# Computed mutational analysis of an 83-residue minibinder against a NarL/FixJ family response regulator

The surface that the binder covers on its target is mostly helical, with short strand and loop segments along one side. It mixes greasy side chains (leucine, isoleucine, phenylalanine) with several arginines and a histidine. The target is a DNA-binding response regulator of the NarL/FixJ family from Actinomycetes, and the sequence used may be one domain of it. Such proteins typically switch bacterial genes on or off in response to signals.

All structures and binding outcomes described here were predicted by computer; none was measured.

Target sequence: MIRVVIADDQVAVRTGLSLILDGAPDIDVVAEAGDGNEAVALARDLRPDVLVMDIRMPRKDGITATRELAGVTDVLIMTTFDLDEYVFGALHAGAAGFLLKSADSDALLQAVRTVARGEGMISPSVTRRLIRSFAERAPPARRRTAWTP

Starting binder sequence: QELTLDDLLKRLRPELTPEEARAILKRPGGRRWHAEAEGQSFVITIAPLPEDEDPDFDDLVLYRPVGEDPDDLEPLYRRRIRN

This is the structural model for those sequences.
């Protein structure tokens, strides 16, 4: 039984995630948090296998919470948007995985199971966005003035 | 208007020799994630710079696996990020 805590400041999002996750026979949602401070407190108390956590929350964001929870739980970051600094910051903080909130229910279930096995993963949609970000930052031939003979 | 994954990958420049890429993989404190897009496998790493360099930065590297050895990785892109 994979024990999960959900952290997101939007009640409707938490309700939807809980419905999907509790519907799986191998997953048990043991608590919900509305901000990063609650998420850290609940994770330290309950020691879930996976903390499914939004990156932008009031009072304490998901990156800060992830860093504070090193060695306590494996964090699966869920986000609507991924700015370069948030994604890199969450990876650096030790997030075990990333998923967009637009992912379907099967993708969510699979991501939770993968992280619960101790595997680091970045979902295909986040991977593509990272590669796009890398490609946009790579110097173009014209920009580097690569006219060296 | 939207570039394909292959078009995006063609724009990447690792700016690393194979020897430099291998050295980064061996740095202590490195972290690794498996990634996948459109059926293609990748590995992303973040590793601290060597002790005698700037401690405020890490190297982020995107790799493509090139065999069965998990450390046999082709560098596609490197970015220095602030830790």
């Amino acid at each position: 039984m994979i024990r999960v805590v959900i952290a997101d400041d939007q009640v409707a999002v938490r309700t939807g995630l809980s419905l999907i996750l509790d519907g799986a026979p191998d997953i048990d949602v043991v608590a919900e948090a509305g901000d990063g401070n609650e998420a850290v407190a609940l994770a330290r108390d309950l020691r879930p296998d996976v903390l499914v956590m939004d990156i932008r929350m009031p009072r304490k964001d998901g990156i800060t919470a992830t860093r504070e929870l090193a060695g306590v739980t494996d964090v699966l970051i869920m986000t609507t948007f991924d700015l370069d600094e948030y994604v890199f910051g969450a990876l650096h903080a030790g997030a075990a995985g990333f998923l967009l909130k637009s992912a379907d229910s099967d993708a969510l279930l699979q991501a939770v199971r993968t992280v619960a096995r101790g595997e680091g993963m970045i979902s295909p949609s986040v991977t593509r966005r990272l590669i796009r970000s890398f490609a946009e930052r790579a110097p173009p031939a014209r920009r580097r003035t690569a006219w060296t003979p | 208007q939207e570039l394909t994954l292959d078009d995006l990958l063609k724009r990447l420049r690792p700016e690393l020799t194979p020897e430099e890429a291998r050295a980064i993989l061996k740095r202590p404190g490195g972290r690794r994630w498996h990634a996948e897009a459109e059926g293609q496998s990748f590995v992303i790493t973040i590793a601290p710079l060597p002790e005698d360099e700037d401690p405020d930065f890490d190297d982020l590297v995107l790799y493509r696996p090139v065999g069965e050895d998990p450390d046999d990785l082709e560098p596609l892109y490197r970015r220095r990020i602030r830790n």

In the starting model, the binder's helix 1 placed L5 and L9 against target I131, and L8 and R11 near target A135. L12, just after the helix, met target F134 and A135. On strand 1, W33 lay over target L91, G120 and I122, while E38 formed a salt bridge with target R128. L60, L62 and Y77, on strands 3 and 4, surrounded target F134. Each mutant below was made from the template, meaning the best design up to that point.

## 1. L3I/N83Q

This mutant was predicted to bind about as well as the template, which was kept. L3, in the loop before helix 1, used its backbone to hydrogen-bond target R128, and I3 did the same. At the C-terminal end, N83 and its replacement Q83 both rested on target H92. Both mutations kept the character of the side chain, which probably explains the small effect.

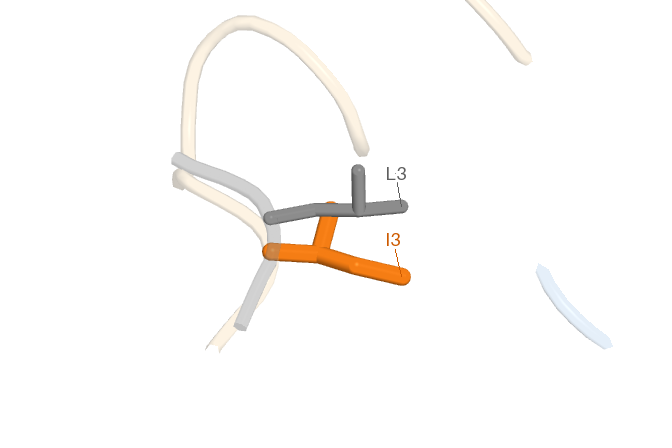
Close-up of L3I, with the old side chain in gray and the new one in orange; target residues are blue in this series, but none lies close enough to be drawn here. Dashes in these pictures mark polar contacts in a single prediction; only those that persist from model to model count as bonds in the text.

## 2. H34N/I46L

Predicted affinity was higher than the template's, and the double mutant became the new template. Residue 34, on strand 1, paired backbone to backbone with target G120 and I122 both before and after the mutation. On strand 2, I46 had lain against target L91, whereas L46 reached target H92. The new contact at H92 may have helped, but the two mutations were not separated.

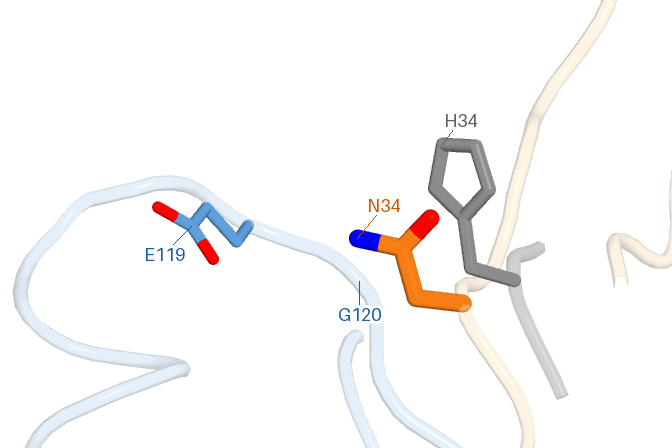
Close-up of H34N beside target residues E119 and G120.

## 3. L9F/R82H

The mutations were predicted to weaken binding greatly, and the template stayed. F9, on helix 1, still met target I131, as L9 had, and neighboring L8 gained contact with the same residue. R82, on strand 4, had no steady partner on the target, while H82 made only a faint contact with target H92. These contacts do not account for so large a loss.

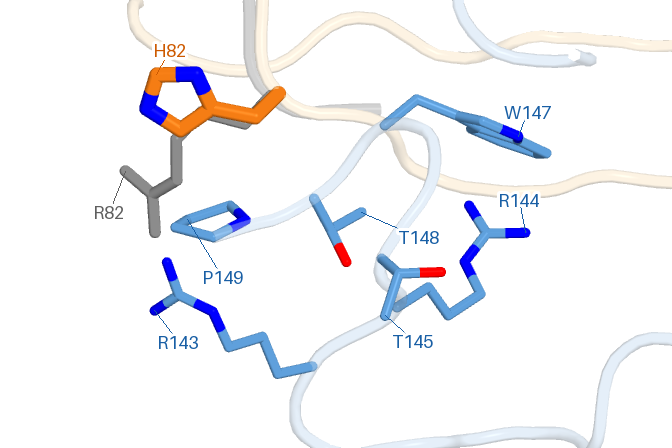
Close-up of R82H near target residues R143, R144, T145, W147, T148 and P149.

## 4. R31N/Y77N

Predicted affinity was far lower, and the template was retained. In the template, the side chain of R31 on strand 1 hydrogen-bonded the backbone of target H92 and lay against target G94. Y77, on strand 4, covered target F134. The mutant gave no reliable model of the complex, so its contacts cannot be read. Asparagine is smaller than either original residue and lacks tyrosine's aromatic ring, so lost coverage is a plausible cause.

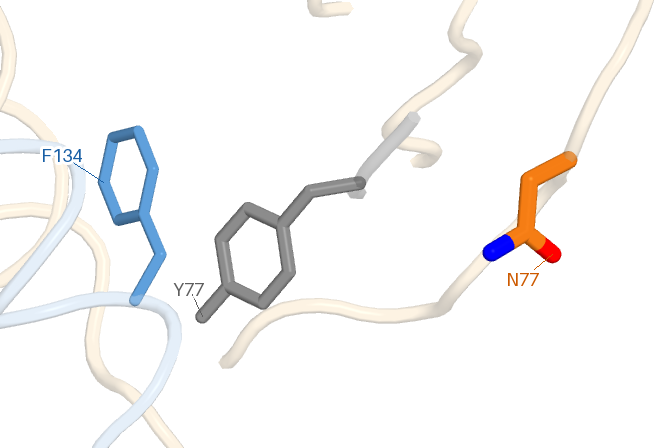
Close-up of Y77N by target F134, with the mutant laid onto the earlier design's pose.

## 5. T4V/A35H

This pair was predicted to weaken binding greatly, leaving the template unchanged. T4, in the N-terminal loop, had made only a slight contact with target R128. A35, on strand 1, sat against target T127. No dependable placement on the target was predicted for the mutant. Histidine is much bulkier than alanine, so crowding at position 35 is a reasonable guess, though T4V was changed at the same time.

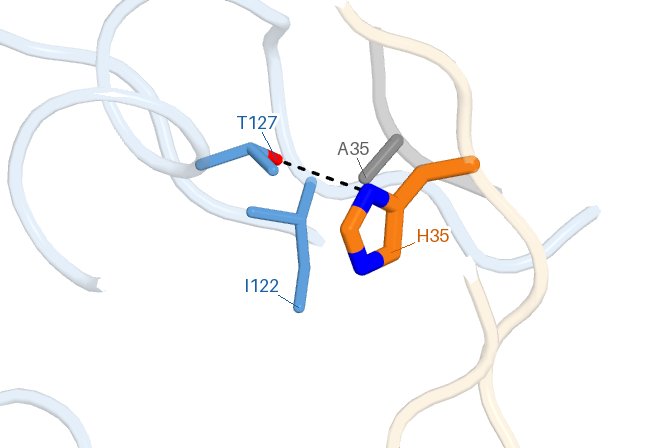
Close-up of A35H with target residues I122 and T127.

## 6. E38Y/Y77Q

Far lower predicted affinity was the result, and the template stayed in place. E38, in the loop after strand 1, had formed a salt bridge with target R128; Y38 instead lay against R128 and I131 of the target. Q77 still touched target F134. Elsewhere, L5 and L9 lost target I131 and L3 lost its backbone hydrogen bond to R128, while L8 gained I131 and R79 gained F134. Losing the negative charge opposite an arginine probably contributed, but the wider rearrangement prevents a clean assignment.

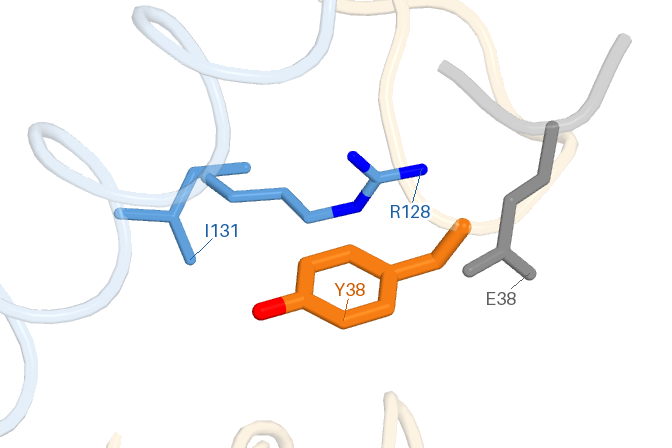
Close-up of E38Y with target residues R128 and I131.

## 7. R11A/A37M

The double mutant was predicted to bind far more weakly than the template, which was kept. A11, on helix 1, remained in contact with target A135, as R11 had been. M37, on strand 1, met the same target residues as A37, namely T127 and R128. L8 gained target I131 while L62 lost it. The larger methionine may have fitted poorly, but the contact list shows no clear cause.

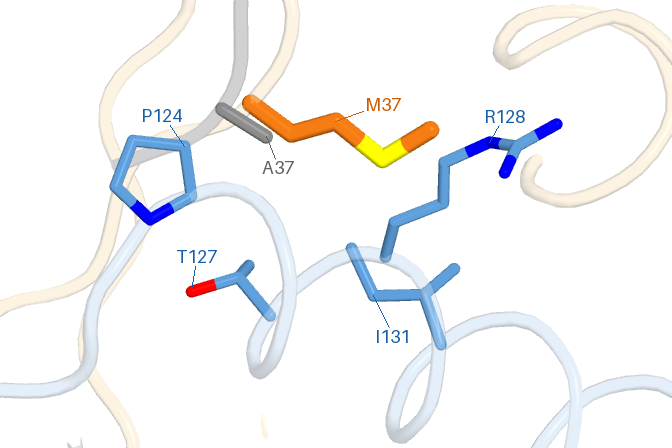
Close-up of A37M with target residues P124, T127, R128 and I131.

## 8. L3Q/I81T

Predicted affinity was higher, so this mutant replaced the template. Q3 kept the backbone hydrogen bond to target R128. I81, on strand 4, had only grazed target F88, whereas T81 formed a hydrogen bond with target H92. W33 also gained contact with target F98, and D58, on strand 3, came to rest against H92. A polar side chain beside a histidine is a likely source of the gain, although L3Q was made alongside it.

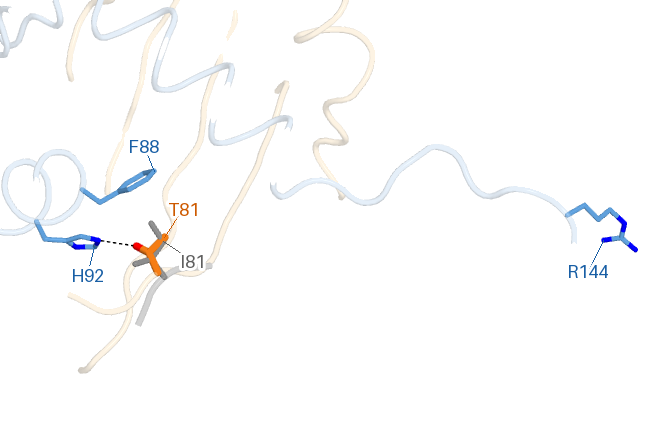
Close-up of I81T with target residues F88, H92 and R144.

## 9. R11A/W33D

These mutations were predicted to weaken binding greatly, and the template remained. In it, the R11 side chain hydrogen-bonded the backbone of target A135. W33 covered target L91, F98, G120, M121 and I122, and its side chain hydrogen-bonded the backbone of A95. The mutant yielded no trustworthy complex. Replacing a large aromatic residue with a small, charged one in a mostly nonpolar site is a likely reason, with R11A a possible contributor.

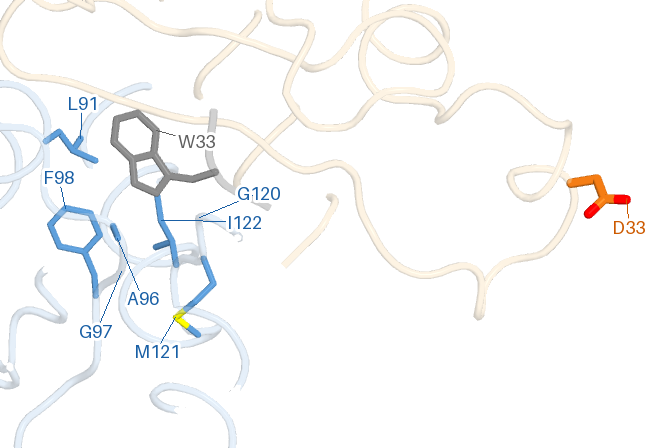
Close-up of W33D among target residues L91, A96, G97, F98, G120, M121 and I122, with the mutant laid onto the earlier design's pose.

## 10. L8F/D58E

Binding was predicted to be essentially unchanged, and the template was kept. On helix 1, F8 retained the contacts of L8 with target R132 and A135 and added I131. On strand 3, E58 kept the hydrogen bond to target H92 but no longer lay against it. Both mutations preserved the type of side chain, nonpolar in one case and acidic in the other, which fits the modest effect.

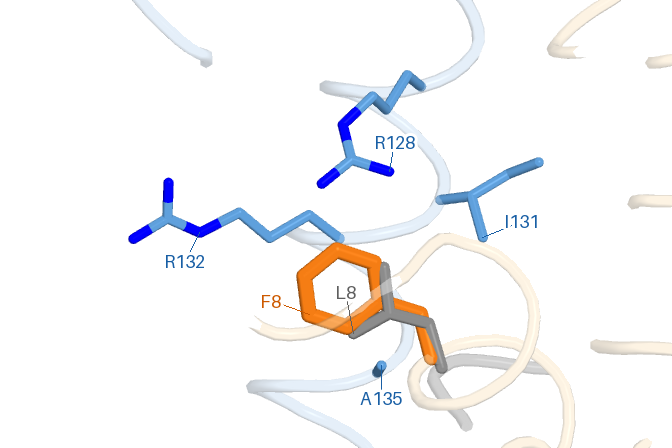
Close-up of L8F with target residues R128, I131, R132 and A135.

## 11. L9A/A37S

Predicted affinity was lower, so the template did not change. L9 had rested on target I131 from helix 1, and A9 made only a marginal contact there. At position 37, serine lost target R128, kept T127 and gained P124, including a hydrogen bond from its side chain to the P124 backbone. The smaller nonpolar surface at position 9 is one likely cause, and the new hydrogen bond evidently did not make up the difference.

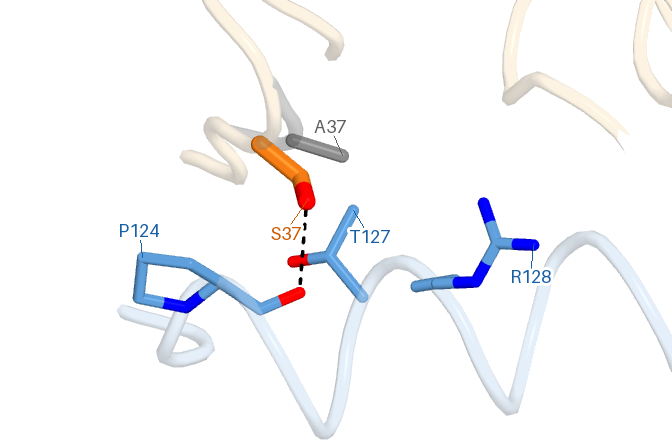
Close-up of A37S with target residues P124, T127 and R128.

## 12. R31K/N34H

This mutant was predicted to match the template closely, and the template was retained. K31 lay against target G94 just as R31 had. H34, which restored the starting residue, kept the backbone pairing with target G120 and I122. The result is consistent with a position 34 that works mainly through its backbone, and with a positive charge being conserved at position 31.

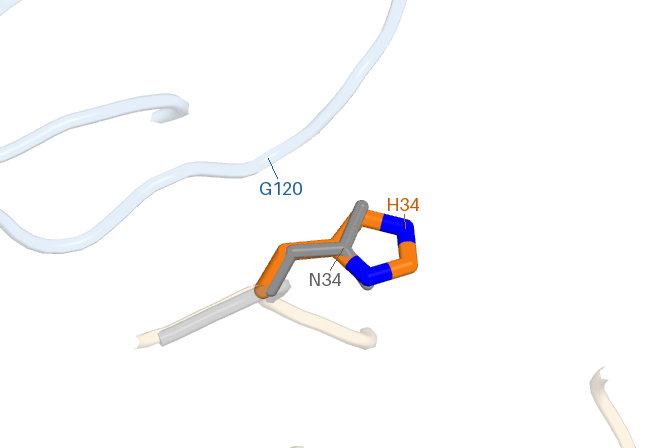
Close-up of N34H beside target G120.

## 13. L12Y/R79K

The pair was predicted to weaken binding greatly, and the template stayed. L12, in the loop after helix 1, had sat against target F134 and A135; Y12 lost both and only brushed A138, P139 and A141. On strand 4, K79 gained contact with target F134 but, like R79, remained close to the like-charged R137. The bulkier, more polar tyrosine may have suited the nonpolar site at position 12 less well.

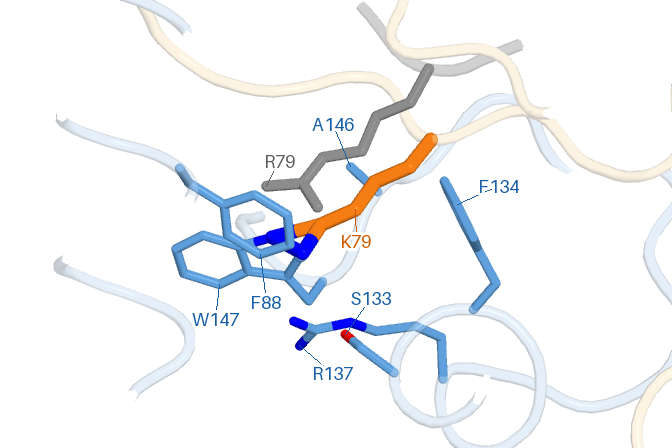
Close-up of R79K with target residues F88, S133, F134, R137, A146 and W147.

## 14. W33F/T81V

Predicted affinity was far lower, and the template was kept. F33 still met target L91, G120 and I122 and added A96, but it lost F98, M121 and the hydrogen bond to the A95 backbone. V81 had no steady contact, whereas T81 had hydrogen-bonded target H92, and D58 also stopped resting on H92. A smaller ring and a lost polar group both plausibly contributed.

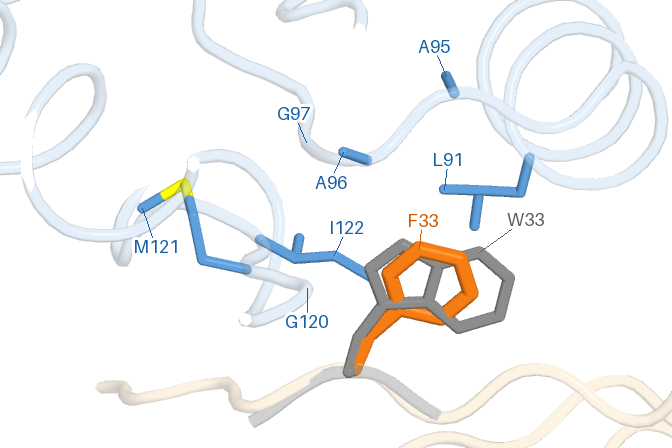
Close-up of W33F with target residues L91, A95, A96, G97, G120, M121 and I122.

## 15. R11G/T81V

Binding was predicted to be weaker, and the template remained. G11 gave up the contacts of R11 with target A135, including the hydrogen bond to its backbone, and only skimmed A138. V81 lay against target H92 but could not replace threonine's hydrogen bond, and D58 again lost its contact with H92. Polar contacts disappeared at both positions, a likely reason for the decline.

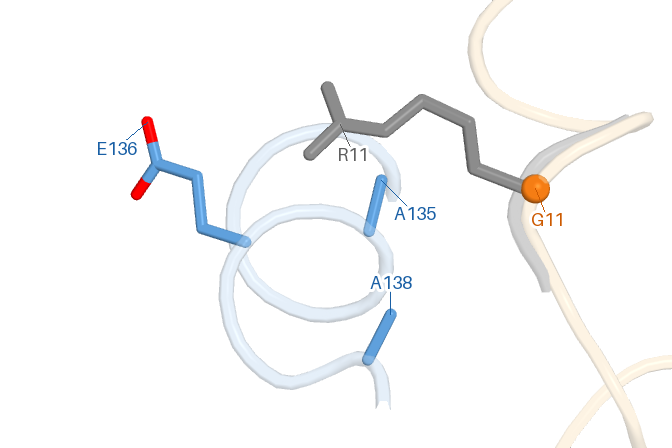
Close-up of R11G with target residues A135, E136 and A138.

## 16. W33F/R79I

This mutant had lower predicted affinity than the template, which was retained. F33 again lost target F98, M121 and the hydrogen bond to the A95 backbone while gaining A96. I79 still lay against target R137, now without a like charge facing it, and the R31 side chain gained a hydrogen bond to the L91 backbone. Relief of that repulsion did not offset the other effects, among which the smaller ring at position 33 is a likely factor.

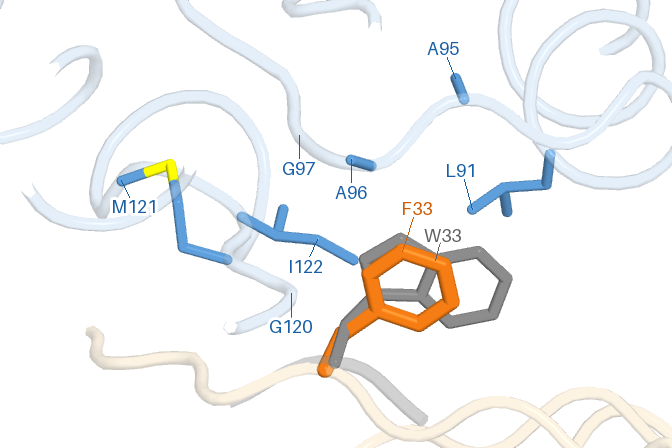
Close-up of W33F, here made together with R79I, with target residues L91, A95, A96, G97, G120, M121 and I122.

## 17. R32G/N83S

The mutations were predicted to weaken binding greatly, and the template was unchanged. Residue 32, on strand 1, made only a light contact with target G120 before and after. S83 lost the contact that N83 had made with target H92, and W33 lost F98. Serine's shorter side chain may explain the loss at H92, but these contacts alone seem too few to explain the size of the drop.

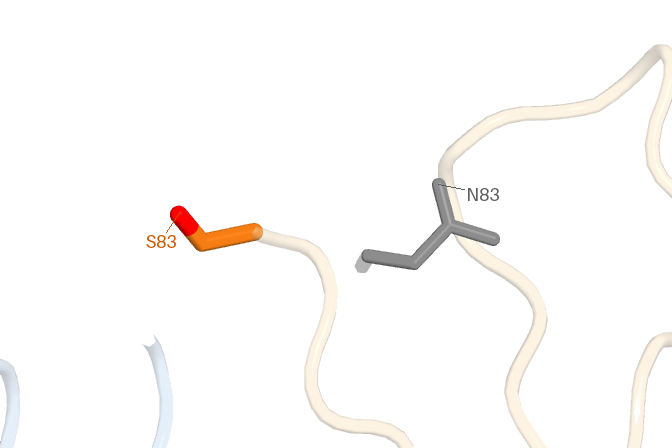
Close-up of N83S, with the old binder laid onto the new pose; no target residue lies close enough to be drawn.

## 18. E36S/R79K

Predicted affinity was about the same, so the template stood. E36, on strand 1, had made slight contacts with target I122, S123, P124 and T127, while S36 formed a backbone hydrogen bond to T127. K79 stayed near target R137, with the like charge preserved, but no longer lay against it. Neither swap removed a strong contact, which fits the small effect.

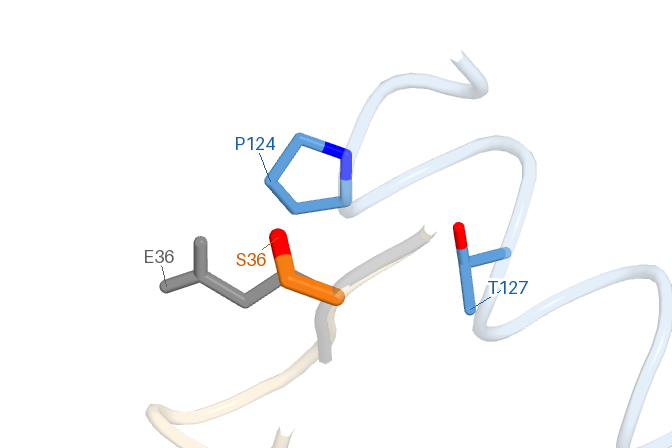
Close-up of E36S with target residues P124 and T127.

## The best design

The template after the last mutant was the best design overall. It differed from the starting binder by L3Q, H34N, I46L and I81T, and its predicted affinity was far higher.

Best design sequence: QEQTLDDLLKRLRPELTPEEARAILKRPGGRRWNAEAEGQSFVITLAPLPEDEDPDFDDLVLYRPVGEDPDDLEPLYRRRTRN

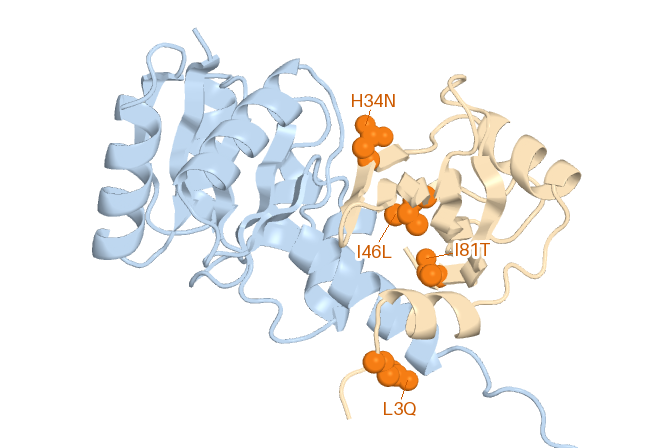
The whole final complex, with the target in pale blue, the binder in pale orange and the side chains that differ from the start as orange spheres.

## What this target wants from a binder

The predictions favor a large aromatic residue at binder position 33, set among target L91, F98, G120, M121 and I122. Tryptophan was best: phenylalanine accompanied lower predicted affinity twice, and aspartate gave no reliable complex, though always with a second mutation. Tyrosine at 77, against target F134, is similarly favored over asparagine or glutamine.

Helix 1 and the loop after it call for nonpolar side chains facing target I131, F134 and A135. Leucine or phenylalanine served at position 8, while leucine was preferred at 9 and 12. The case against tyrosine at 12 is stronger than most, because its partner R79K was tolerated beside E36S. Arginine at 11 also appears useful, since every pair that replaced it with alanine or glycine was predicted to bind less well.

Around target H92, the predictions favor polar groups: threonine at 81, an acid at 58, and asparagine or glutamine at 83. Valine at 81 fared poorly in both of its pairs. Opposite target R128, glutamate at 38 is the sensible choice, although its only replacement was tested alongside Y77Q. Small alanines at 35 and 37 also look preferable to bulkier residues, again with the doubt that comes from paired mutations.

Position 34 accepted histidine or asparagine, which suggests that L46 mattered more than N34 in the pair that introduced them, though no mutant isolated it. Lysine could stand in for arginine at 31 and 79. What the predictions advise against is shrinking the aromatic contacts, placing charge in the nonpolar site, or trading the polar contacts at H92 for greasy ones.